Interviewer: The target is an ArsR/SmtB family transcription factor from Alphaproteobacteria, and the binder is an 88-residue minibinder.
Target sequence: MLNEAEILTVLTALSQETRLRIVRTLVSAFPEGIPAGRLARSVGRSPPTLTFHLRVLEQAGLVQSRREAQSIIYTAMPERLTSLGTGLMEGCCGGRPEFCSPGEPERDIHTVASVRCGTEAGS
Starting binder sequence: HPGVTLEEFRRLLREMLETIRDGNKPSPLLYARVPDAIEELVEREAEELLRDLREIAEEVAGEASPERRREILDFYRLAEAFIRDEQQ

Backbone model:
Amino acid sequence: MLNEAEILTVLTALSQETRLRIVRTLVSAFPEGIPAGRLARSVGRSPPTLTFHLRVLEQAGLVQSRREAQSIIYTAMPERLTSLGTGLMEGCCGGRPEFCSPGEPERDIHTVASVRCGTEAGS
Amino acid sequence: HPGVTLEEFRRLLREMLETIRDGNKPSPLLYARVPDAIEELVEREAEELLRDLREIAEEVAGEASPERRREILDFYRLAEAFIRDEQQ
């Protein structure tokens, strides 16, 4: 569960157009991720601009990187986004979530591969 | 209303670099505010941003151990490249 400082951190990291676009792009490519060069082209930003924004997102726990051969691959961390939603909804309607959401697809919010995944690559 | 000012950028940058000099990790919020300040100022203030970046980085690096100096210079190069890219 994210505390209030962590919630503020994540919201601040997402409160910028390029960073939001990066996160949405990486979520759609989960779990494989995207090489840094391809990500720059997909988002429409130069490598220095992309690098600085990715550093912000990494510090907020929204993305991570790994080296594969001579490439750096960035992947989303969807559990961080789920935790943000859970944290924001804590105490919803005085602790009565039935008042806050008419449809409640809660059972799938923790498994990104099966929840509204736009990049399901089979299976 | 003007949002972020050059004075605010200088305060954020100094806090960032002094944290690095002291061997600590800047907070995630600070990491976000520096590039955001640059983006807000660069259209009209790019030369001033580059000057302030250089001056503050040199000052703080001069007070740092060799390994912290290297980290400050790495951040400086990233920030300089970012400013020049945003000028385009």
């Amino acid at each position: 569960m994210l505390n209030e400082a962590e919630i503020l951190t994540v919201l601040t990291a997402l409160s910028q157009e390029t960073r939001l676009r990066i996160v949405r792009t990486l979520v759609s490519a989960f779990p494989e991720g995207i090489p840094a060069g391809r990500l720059a082209r997909s988002v429409g930003r130069s490598p220095p601009t992309l690098t600085f924004h990715l550093r912000v997102l990494e510090q907020a726990g929204l993305v991570q990187s790994r080296r594969e051969a001579q490439s750096i691959i960035y992947t989303a961390m969807p559990e961080r986004l789920t935790s943000l939603g859970t944290g924001l909804m804590e105490g919803c309607c005085g602790g009565r979530p039935e008042f806050c959401s008419p449809g409640e697809p809660e059972r799938d919010i923790h498994t990104v591969a099966s929840v509204r995944c736009g990049t399901e690559a089979g299976s | 209303h003007p949002g972020v000012t050059l004075e605010e950028f200088r305060r954020l940058l100094r806090e960032m670099l002094e944290t690095i000099r002291d061997g600590n990790k800047p907070s995630p919020l600070l990491y976000a505010r520096v590039p955001d300040a640059i983006e807000e100022l660069v259209e009209r203030e790019a030369e001033e941003l580059l000057r302030d970046l250089r001056e503050i980085a040199e000052e703080v690096a001069g007070e740092a151990s060799p390994e912290r100096r290297r980290e400050i210079l790495d951040f400086y190069r990233l920030a300089e490249a970012f400013i020049r890219d945003e000028q385009q």

Designer: Every structure and every effect on binding discussed here is a model's prediction, not a measurement, and experiments could disagree.

Interviewer: The first edit is p.Gln87Ala, near the end of the binder's helix 3. Which direction does the affinity for the target move?

Designer: Upward, by the prediction, and plainly so. The contacts don't say why: neither the old glutamine nor the new alanine has a steady contact with the target. The edit goes into the reference, with its cause left open.

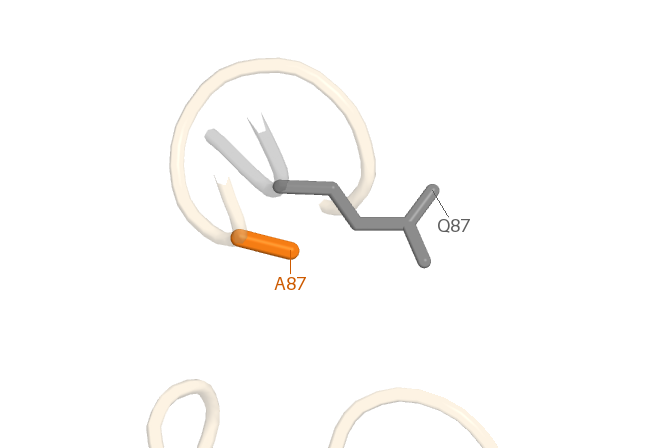
Close-up of p.Gln87Ala, with the old side chain in gray and the new one in orange; no target residue (blue) is near enough to be drawn. The close-ups each come from a single predicted structure, whose polar contacts are dashed; the discussion ignores those that don't recur across predictions.

Interviewer: The next round combines p.Lys25Gln + p.Ala32Thr + p.Phe82Ser, in a loop, helix 2 and helix 3. Is it true that these would leave binding to the target unaffected?

Designer: No, predicted binding drops, so the reference stays as it was. Phe82 lies against the target's Thr49 and Phe52. Serine still touches Phe52 and hydrogen-bonds to Thr49, but it probably gives up much of the aromatic surface. Elsewhere, the binder's Glu39 loses its hydrogen bond to Gln16, and Asp85 loses one to Thr49. Thr32 does settle more firmly against the target's Thr12 and Val56, while position 25 had only a slight contact to lose. With three edits together, the blame can't be assigned.

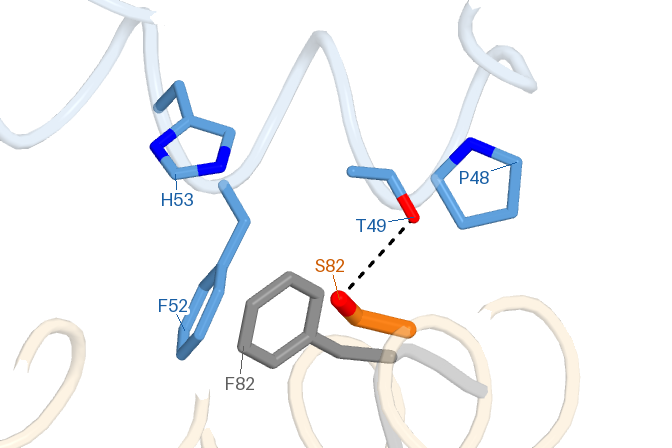
Close-up of p.Phe82Ser beside the target's Pro48, Thr49, Phe52 and His53.

Interviewer: Now p.Lys25His + p.Ala79Val + p.Ala81Glu, the last two on helix 3. What happens to binding of the target when the binder carries them?

Designer: Binding probably deteriorates, and by a large margin, so the reference is unchanged. The model no longer places the binder dependably, which leaves no new contacts to compare. In the reference, Ala81 sits against the target's Pro48, and Ala79 only grazes Phe52. A larger, charged glutamate may suit the spot beside that proline poorly, but the round doesn't separate it from the other two edits.

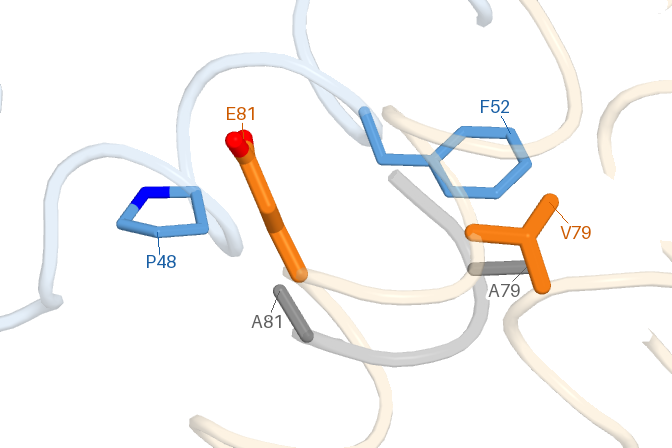
Close-up of p.Ala79Val and p.Ala81Glu beside the target's Pro48 and Phe52.

Interviewer: Next comes p.Glu8Asp + p.Glu39Leu, one on helix 1 and one on helix 2. Could this pair weaken the interaction with the target?

Designer: Unlikely; the prediction is a large strengthening, and both edits join the reference. Position 8 has no steady target contact before or after. Glu39 hydrogen-bonds to the target's Gln16 and His53 and also lies against Gln16. Leucine keeps only that last contact. Perhaps an uncharged, greasy side chain is simply worth more here than the polar bonds, though the pair was never split to prove it.

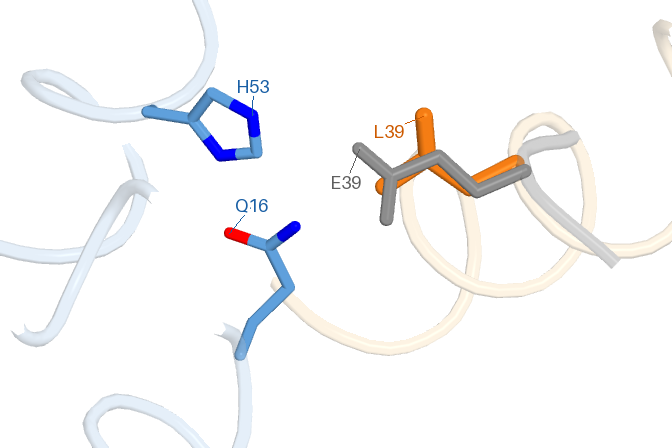
Close-up of p.Glu39Leu beside the target's Gln16 and His53.

Interviewer: If we make p.Leu29Ile on helix 2, do we lose affinity?

Designer: No, the predicted affinity is about the same, and the edit isn't carried forward. Leu29 rests against the target's Leu8 and Thr12. Isoleucine keeps both and adds Thr9, while the binder's Tyr31 picks up Phe52. The two side chains are equally greasy and similar in size, which probably explains why so little changes.

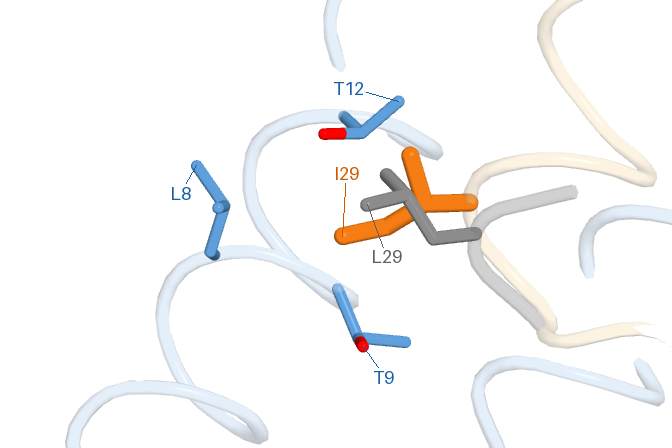
Close-up of p.Leu29Ile beside the target's Leu8, Thr9 and Thr12.

Interviewer: Back to position 39, with p.Leu39Val alone. Is the effect on affinity positive, negative, or null?

Designer: Negative, and the predicted loss is large, so Leu39 stays. Leucine touches the target's Gln16; valine has no steady contact with the target at all. Valine is shorter, so it probably can't reach. As this is a single edit, the predicted loss belongs to it.

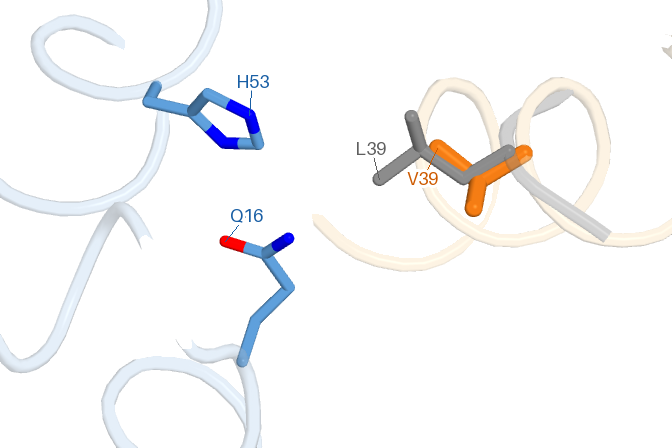
Close-up of p.Leu39Val beside the target's Gln16 and His53.

Interviewer: Then p.Asp85Glu + p.Glu86Asp, two neighbors on helix 3 that trade acids. Which direction does affinity move?

Designer: Sharply downward in the prediction, and the reference holds. Asp85 hydrogen-bonds to the target's Ser46 and Thr49, whereas Glu85 makes only fleeting contact around there. Asp86 keeps Glu86's salt bridge with Arg45 but loses its hydrogen bond to Thr49. Both positions stay negative, so side-chain length looks like the likelier problem. New contacts from the binder's Pro35 to Val56 and Ala79 to Phe52 don't make up for it.

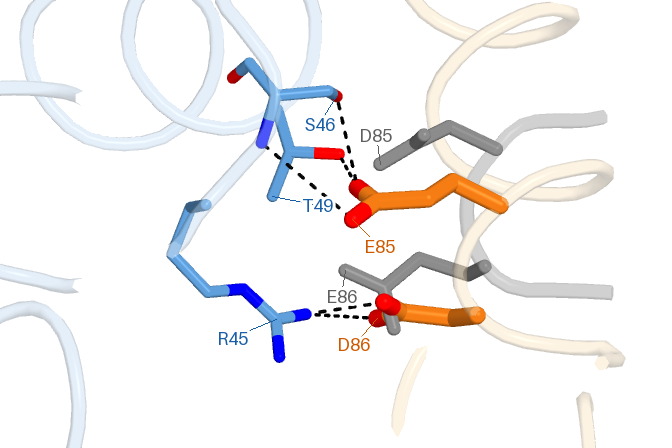
Close-up of p.Asp85Glu and p.Glu86Asp beside the target's Arg45, Ser46 and Thr49.

Interviewer: Is it true that p.Phe75Ala, also on helix 3, would leave binding unaffected?

Designer: No, binding is predicted to drop a long way, so Phe75 is retained. Its ring lies against the target's Phe52. Alanine loses that contact and merely brushes Arg55. The binder's Ala79 moves onto Phe52, but Phe82 lets go of His53. The likely reason is the loss of a large aromatic side chain that a small neighbor can't replace.

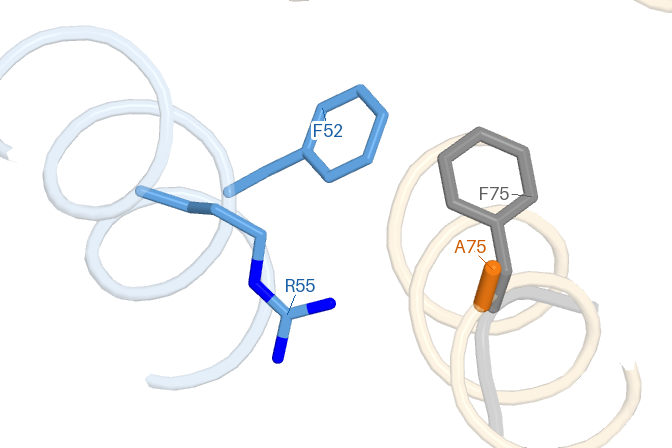
Close-up of p.Phe75Ala beside the target's Phe52 and Arg55.

Interviewer: What happens when the binder carries p.Leu39Gln + p.Ala79Ser + p.Glu86Asp?

Designer: Binding probably deteriorates, again by a lot, and none of the three is kept. Gln39 gains a hydrogen bond to the target's His53 but no longer rests against Gln16. Asp86 loses both the salt bridge with Arg45 and the hydrogen bond to Thr49. Ser79 still only grazes Phe52. Farther off, the binder's Pro28, Phe75 and Ala81 lose Gln59, Phe52 and Pro48 in turn, against gains from Pro35 to Val56 and Ile38 to Phe52. A polar side chain at 39 may be a poor trade for a greasy one, but the edits can't be told apart.

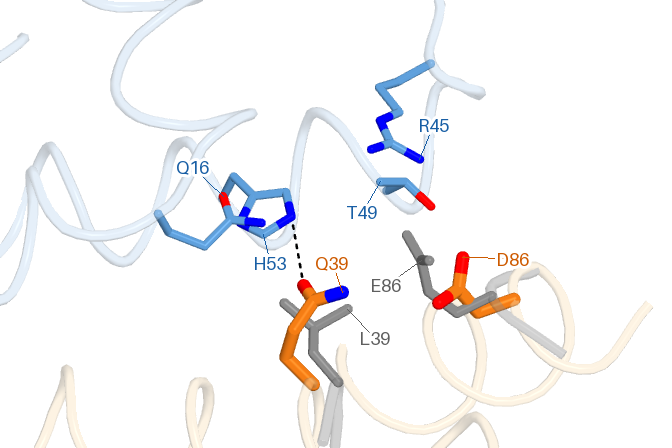
Close-up of p.Leu39Gln and p.Glu86Asp beside the target's Gln16, Arg45, Thr49 and His53.

Interviewer: The next round brings back p.Leu29Ile, now with p.Leu78Met + p.Glu86Leu on helix 3. Could this weaken the interaction?

Designer: Unlikely; it is predicted to strengthen it plainly, and all three edits enter the reference. Met78 keeps leucine's contacts with the target's Thr51, Phe52 and Arg55. Ile29 again adds Thr9 to Leu8 and Thr12. Leu86 gives up the salt bridge with Arg45 and the hydrogen bond to Thr49, leaving a faint touch on Thr49. Asp85 now meets Pro48, while Ala81 backs away from it. The contacts don't clearly explain the gain. Ile29 alone was about level earlier, but the other two were never tested singly.

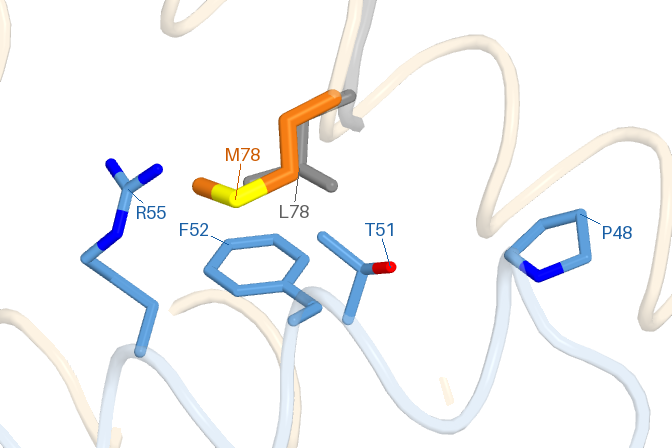
Close-up of p.Leu78Met beside the target's Pro48, Thr51, Phe52 and Arg55.

Interviewer: If we make p.Asp85Glu by itself, do we lose affinity?

Designer: Yes, a large loss is predicted, and Asp85 stays. Aspartate hydrogen-bonds to the target's Ser46 and Thr49 and touches Pro48. Glutamate holds on to Ser46 but loses the other two. Ala81 regains Pro48, and Ile29 loses Thr12. The charge is the same, so the extra length is the probable culprit, and here no second edit confuses the picture.

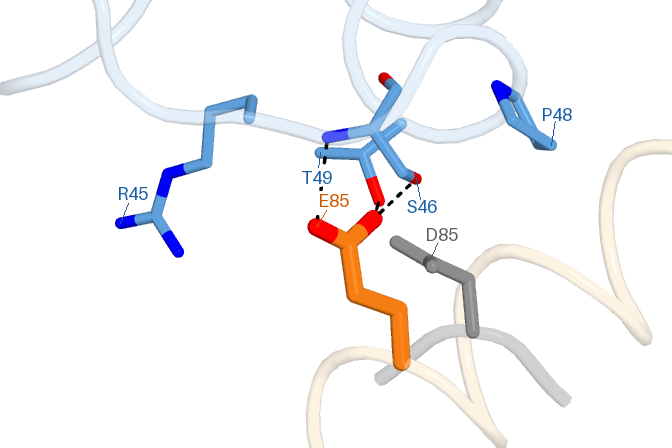
Close-up of p.Asp85Glu beside the target's Arg45, Ser46, Pro48 and Thr49.

Interviewer: Now p.Tyr31Lys + p.Asp36Glu + p.Ala81Glu, two on helix 2 and one on helix 3. Positive, negative, or null?

Designer: Negative, with a large predicted loss, so the reference stands. The model finds no trustworthy placement, and the new contacts are unknown. What is at stake is clear enough: Tyr31 lies against the target's Arg55 and Gln59, Asp36 forms a salt bridge with Arg19, and Ala81 lightly touches Pro48. Lysine could repel Arg55, as both are positive, but any of the three edits might be responsible.

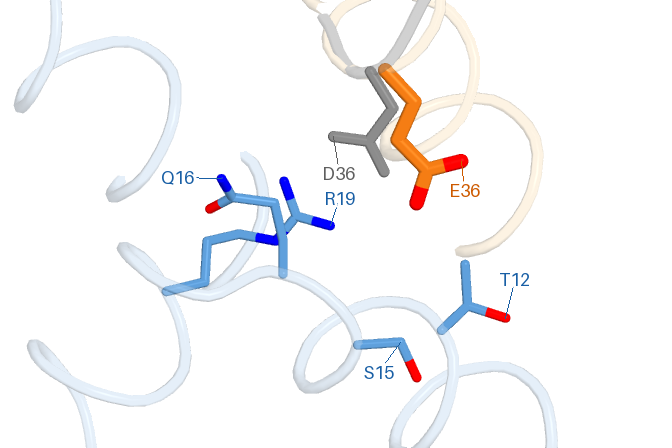
Close-up of p.Asp36Glu, with the variant laid onto the earlier design's pose, beside the target's Thr12, Ser15, Gln16 and Arg19.

Interviewer: Which direction does affinity move with p.Met78Ile alone?

Designer: Downward, a plain predicted loss, so Met78 remains. Isoleucine keeps the target's Thr51 and Phe52 but loses Arg55. Its side chain is shorter than methionine's, which probably costs it that reach.

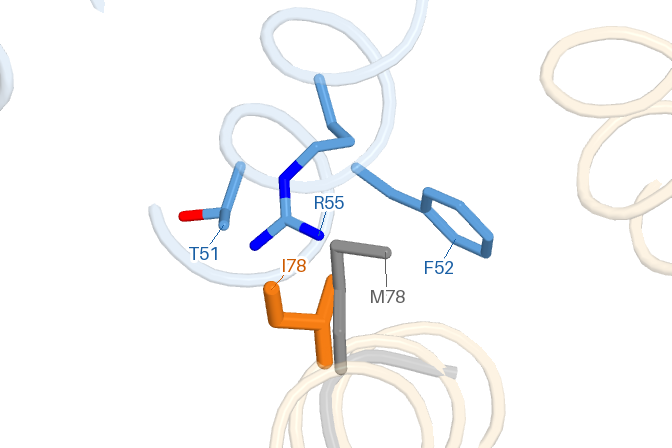
Close-up of p.Met78Ile beside the target's Thr51, Phe52 and Arg55.

Interviewer: Is it true that p.Ala32Val + p.Phe82Leu would leave binding unaffected?

Designer: No, predicted binding drops heavily, and neither edit is adopted. Val32 actually gains firm contact with the target's Thr12, Ala13 and Val56. Leu82 keeps Thr49 and Phe52 but loses His53, perhaps because it lacks the broad ring of phenylalanine. Pro28 also loses Gln59 and Tyr31 loses Arg55, while Pro35 gains Val56. The two edits remain entangled.

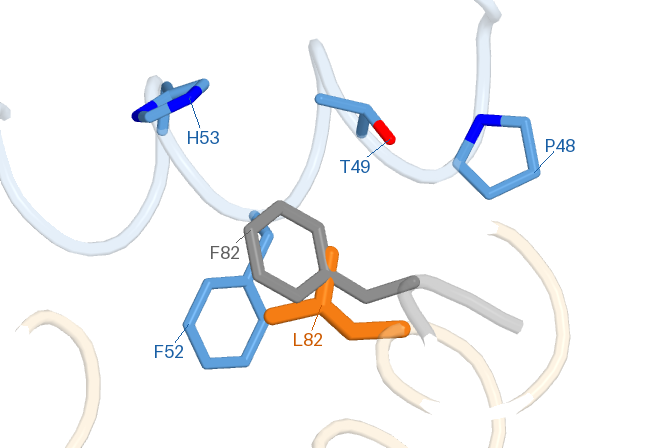
Close-up of p.Phe82Leu beside the target's Pro48, Thr49, Phe52 and His53.

Interviewer: What happens when the binder carries p.Ile29Leu + p.Asp36Tyr, both on helix 2?

Designer: Binding probably deteriorates, by a large margin, and the reference is unchanged. Once more the model gives no reliable placement. Ile29 had been touching the target's Leu8, Thr9 and Thr12, and Asp36 had been paired with Arg19. Tyrosine has no negative charge to offer that arginine. Since leucine and isoleucine were about level at 29 in an earlier reference, suspicion leans toward position 36, without proof.

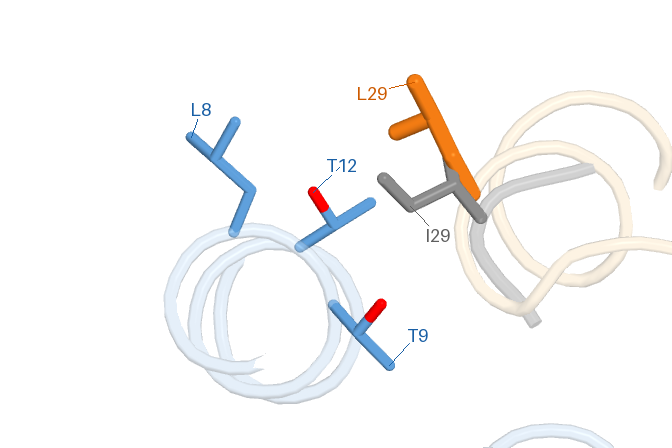
Close-up of p.Ile29Leu, with the variant laid onto the earlier design's pose, beside the target's Leu8, Thr9 and Thr12.

Interviewer: Could p.Ile29Val + p.Pro35Ile + p.Asp36Ile, all on helix 2, weaken the interaction?

Designer: Yes, it likely weakens it a great deal, and the reference stays. The binder is modelled in a different place. Val29 now touches the target's Phe30 and Pro78, Ile35 skims Leu81 and Leu84, and Ile36 meets Val23, Arg24, Val27 and Leu81. The old contacts, Pro35 on Phe52 and Asp36 with Arg19, are gone. Swapping a charge for a greasy side chain may favor that greasier patch, though the three edits act together.

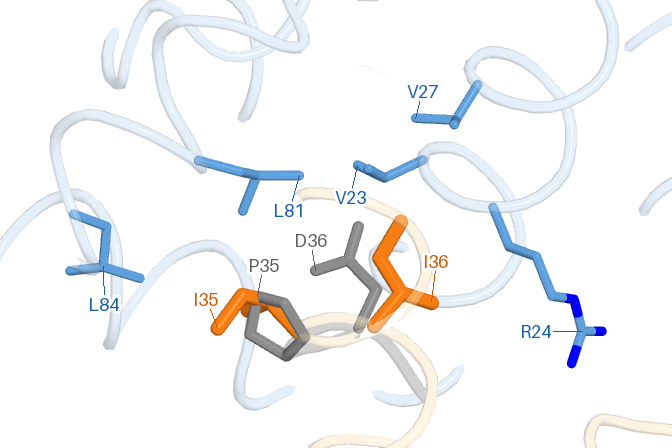
Close-up of p.Pro35Ile and p.Asp36Ile, with the old binder laid onto the new pose, beside the target's Val23, Arg24, Val27, Leu81 and Leu84.

Interviewer: And p.Pro28Val + p.Ile29Gln + p.Pro35Ile: if we make these, do we lose affinity?

Designer: Yes, affinity is predicted to fall far, so none is kept. Val28 holds the target's Thr9 and Gln59 and adds Ala13 and Ala60, and Ile35 keeps Phe52. Gln29, however, swaps its contacts with Leu8, Thr9 and Thr12 for a hydrogen bond to Thr9. A polar side chain probably suits greasy Leu8 less well. Phe82 also loses His53 and Asp85 loses Pro48, while Ala81 gains Pro48. The share of each edit is unknown.

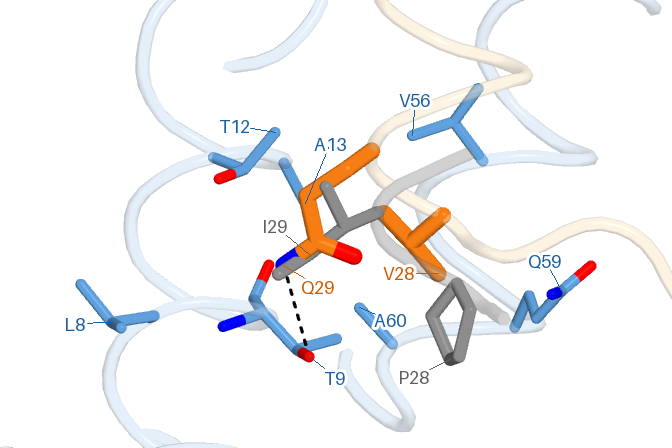
Close-up of p.Pro28Val and p.Ile29Gln beside the target's Leu8, Thr9, Thr12, Ala13, Val56, Gln59 and Ala60.

Interviewer: Which design comes out on top?

Designer: The reference set by the round with Ile29, Met78 and Leu86. It also carries Asp8, Leu39 and Ala87, and is predicted to bind far better than the start.
Best design sequence: HPGVTLEDFRRLLREMLETIRDGNKPSPILYARVPDAILELVEREAEELLRDLREIAEEVAGEASPERRREILDFYRMAEAFIRDLAQ

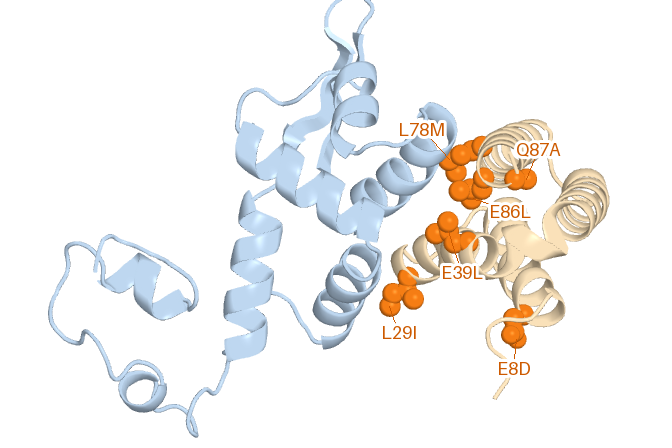
The whole final complex, with the target in pale blue, the binder in pale orange, and the side chains that differ from the start as orange spheres.

Interviewer: So what does this target want from a binder?

Designer: The predictions favor two binder helices with distinct jobs. On helix 3, large side chains should cover the target's Phe52. Keep phenylalanine at 75, since alanine alone costs a lot, and methionine at 78 rather than isoleucine. Phenylalanine at 82 also looks best, though serine and leucine were tried only alongside other edits. Aspartate at 85 suits Ser46 and Thr49, and glutamate fails there even by itself.

On helix 2, position 39 wants leucine: valine alone is too short, and glutamine did badly in a mixed round. Position 29 accepts leucine or isoleucine, while glutamine looks unwise. Keep Asp36 opposite Arg19. Glutamate, tyrosine and isoleucine all appeared there in losing combinations, so negative charge alone may not be enough. Pro28, Tyr31 and Pro35 complete this side and are best left alone, though their replacements were never isolated.

Avoid glutamate at 81, near Pro48, which featured in two poor combinations. Position 86 seems able to give up its salt bridge, at least in the company of Ile29 and Met78. Above all, don't just count contacts: several losing edits gained some, and the predictions favor the right size and chemistry at each position.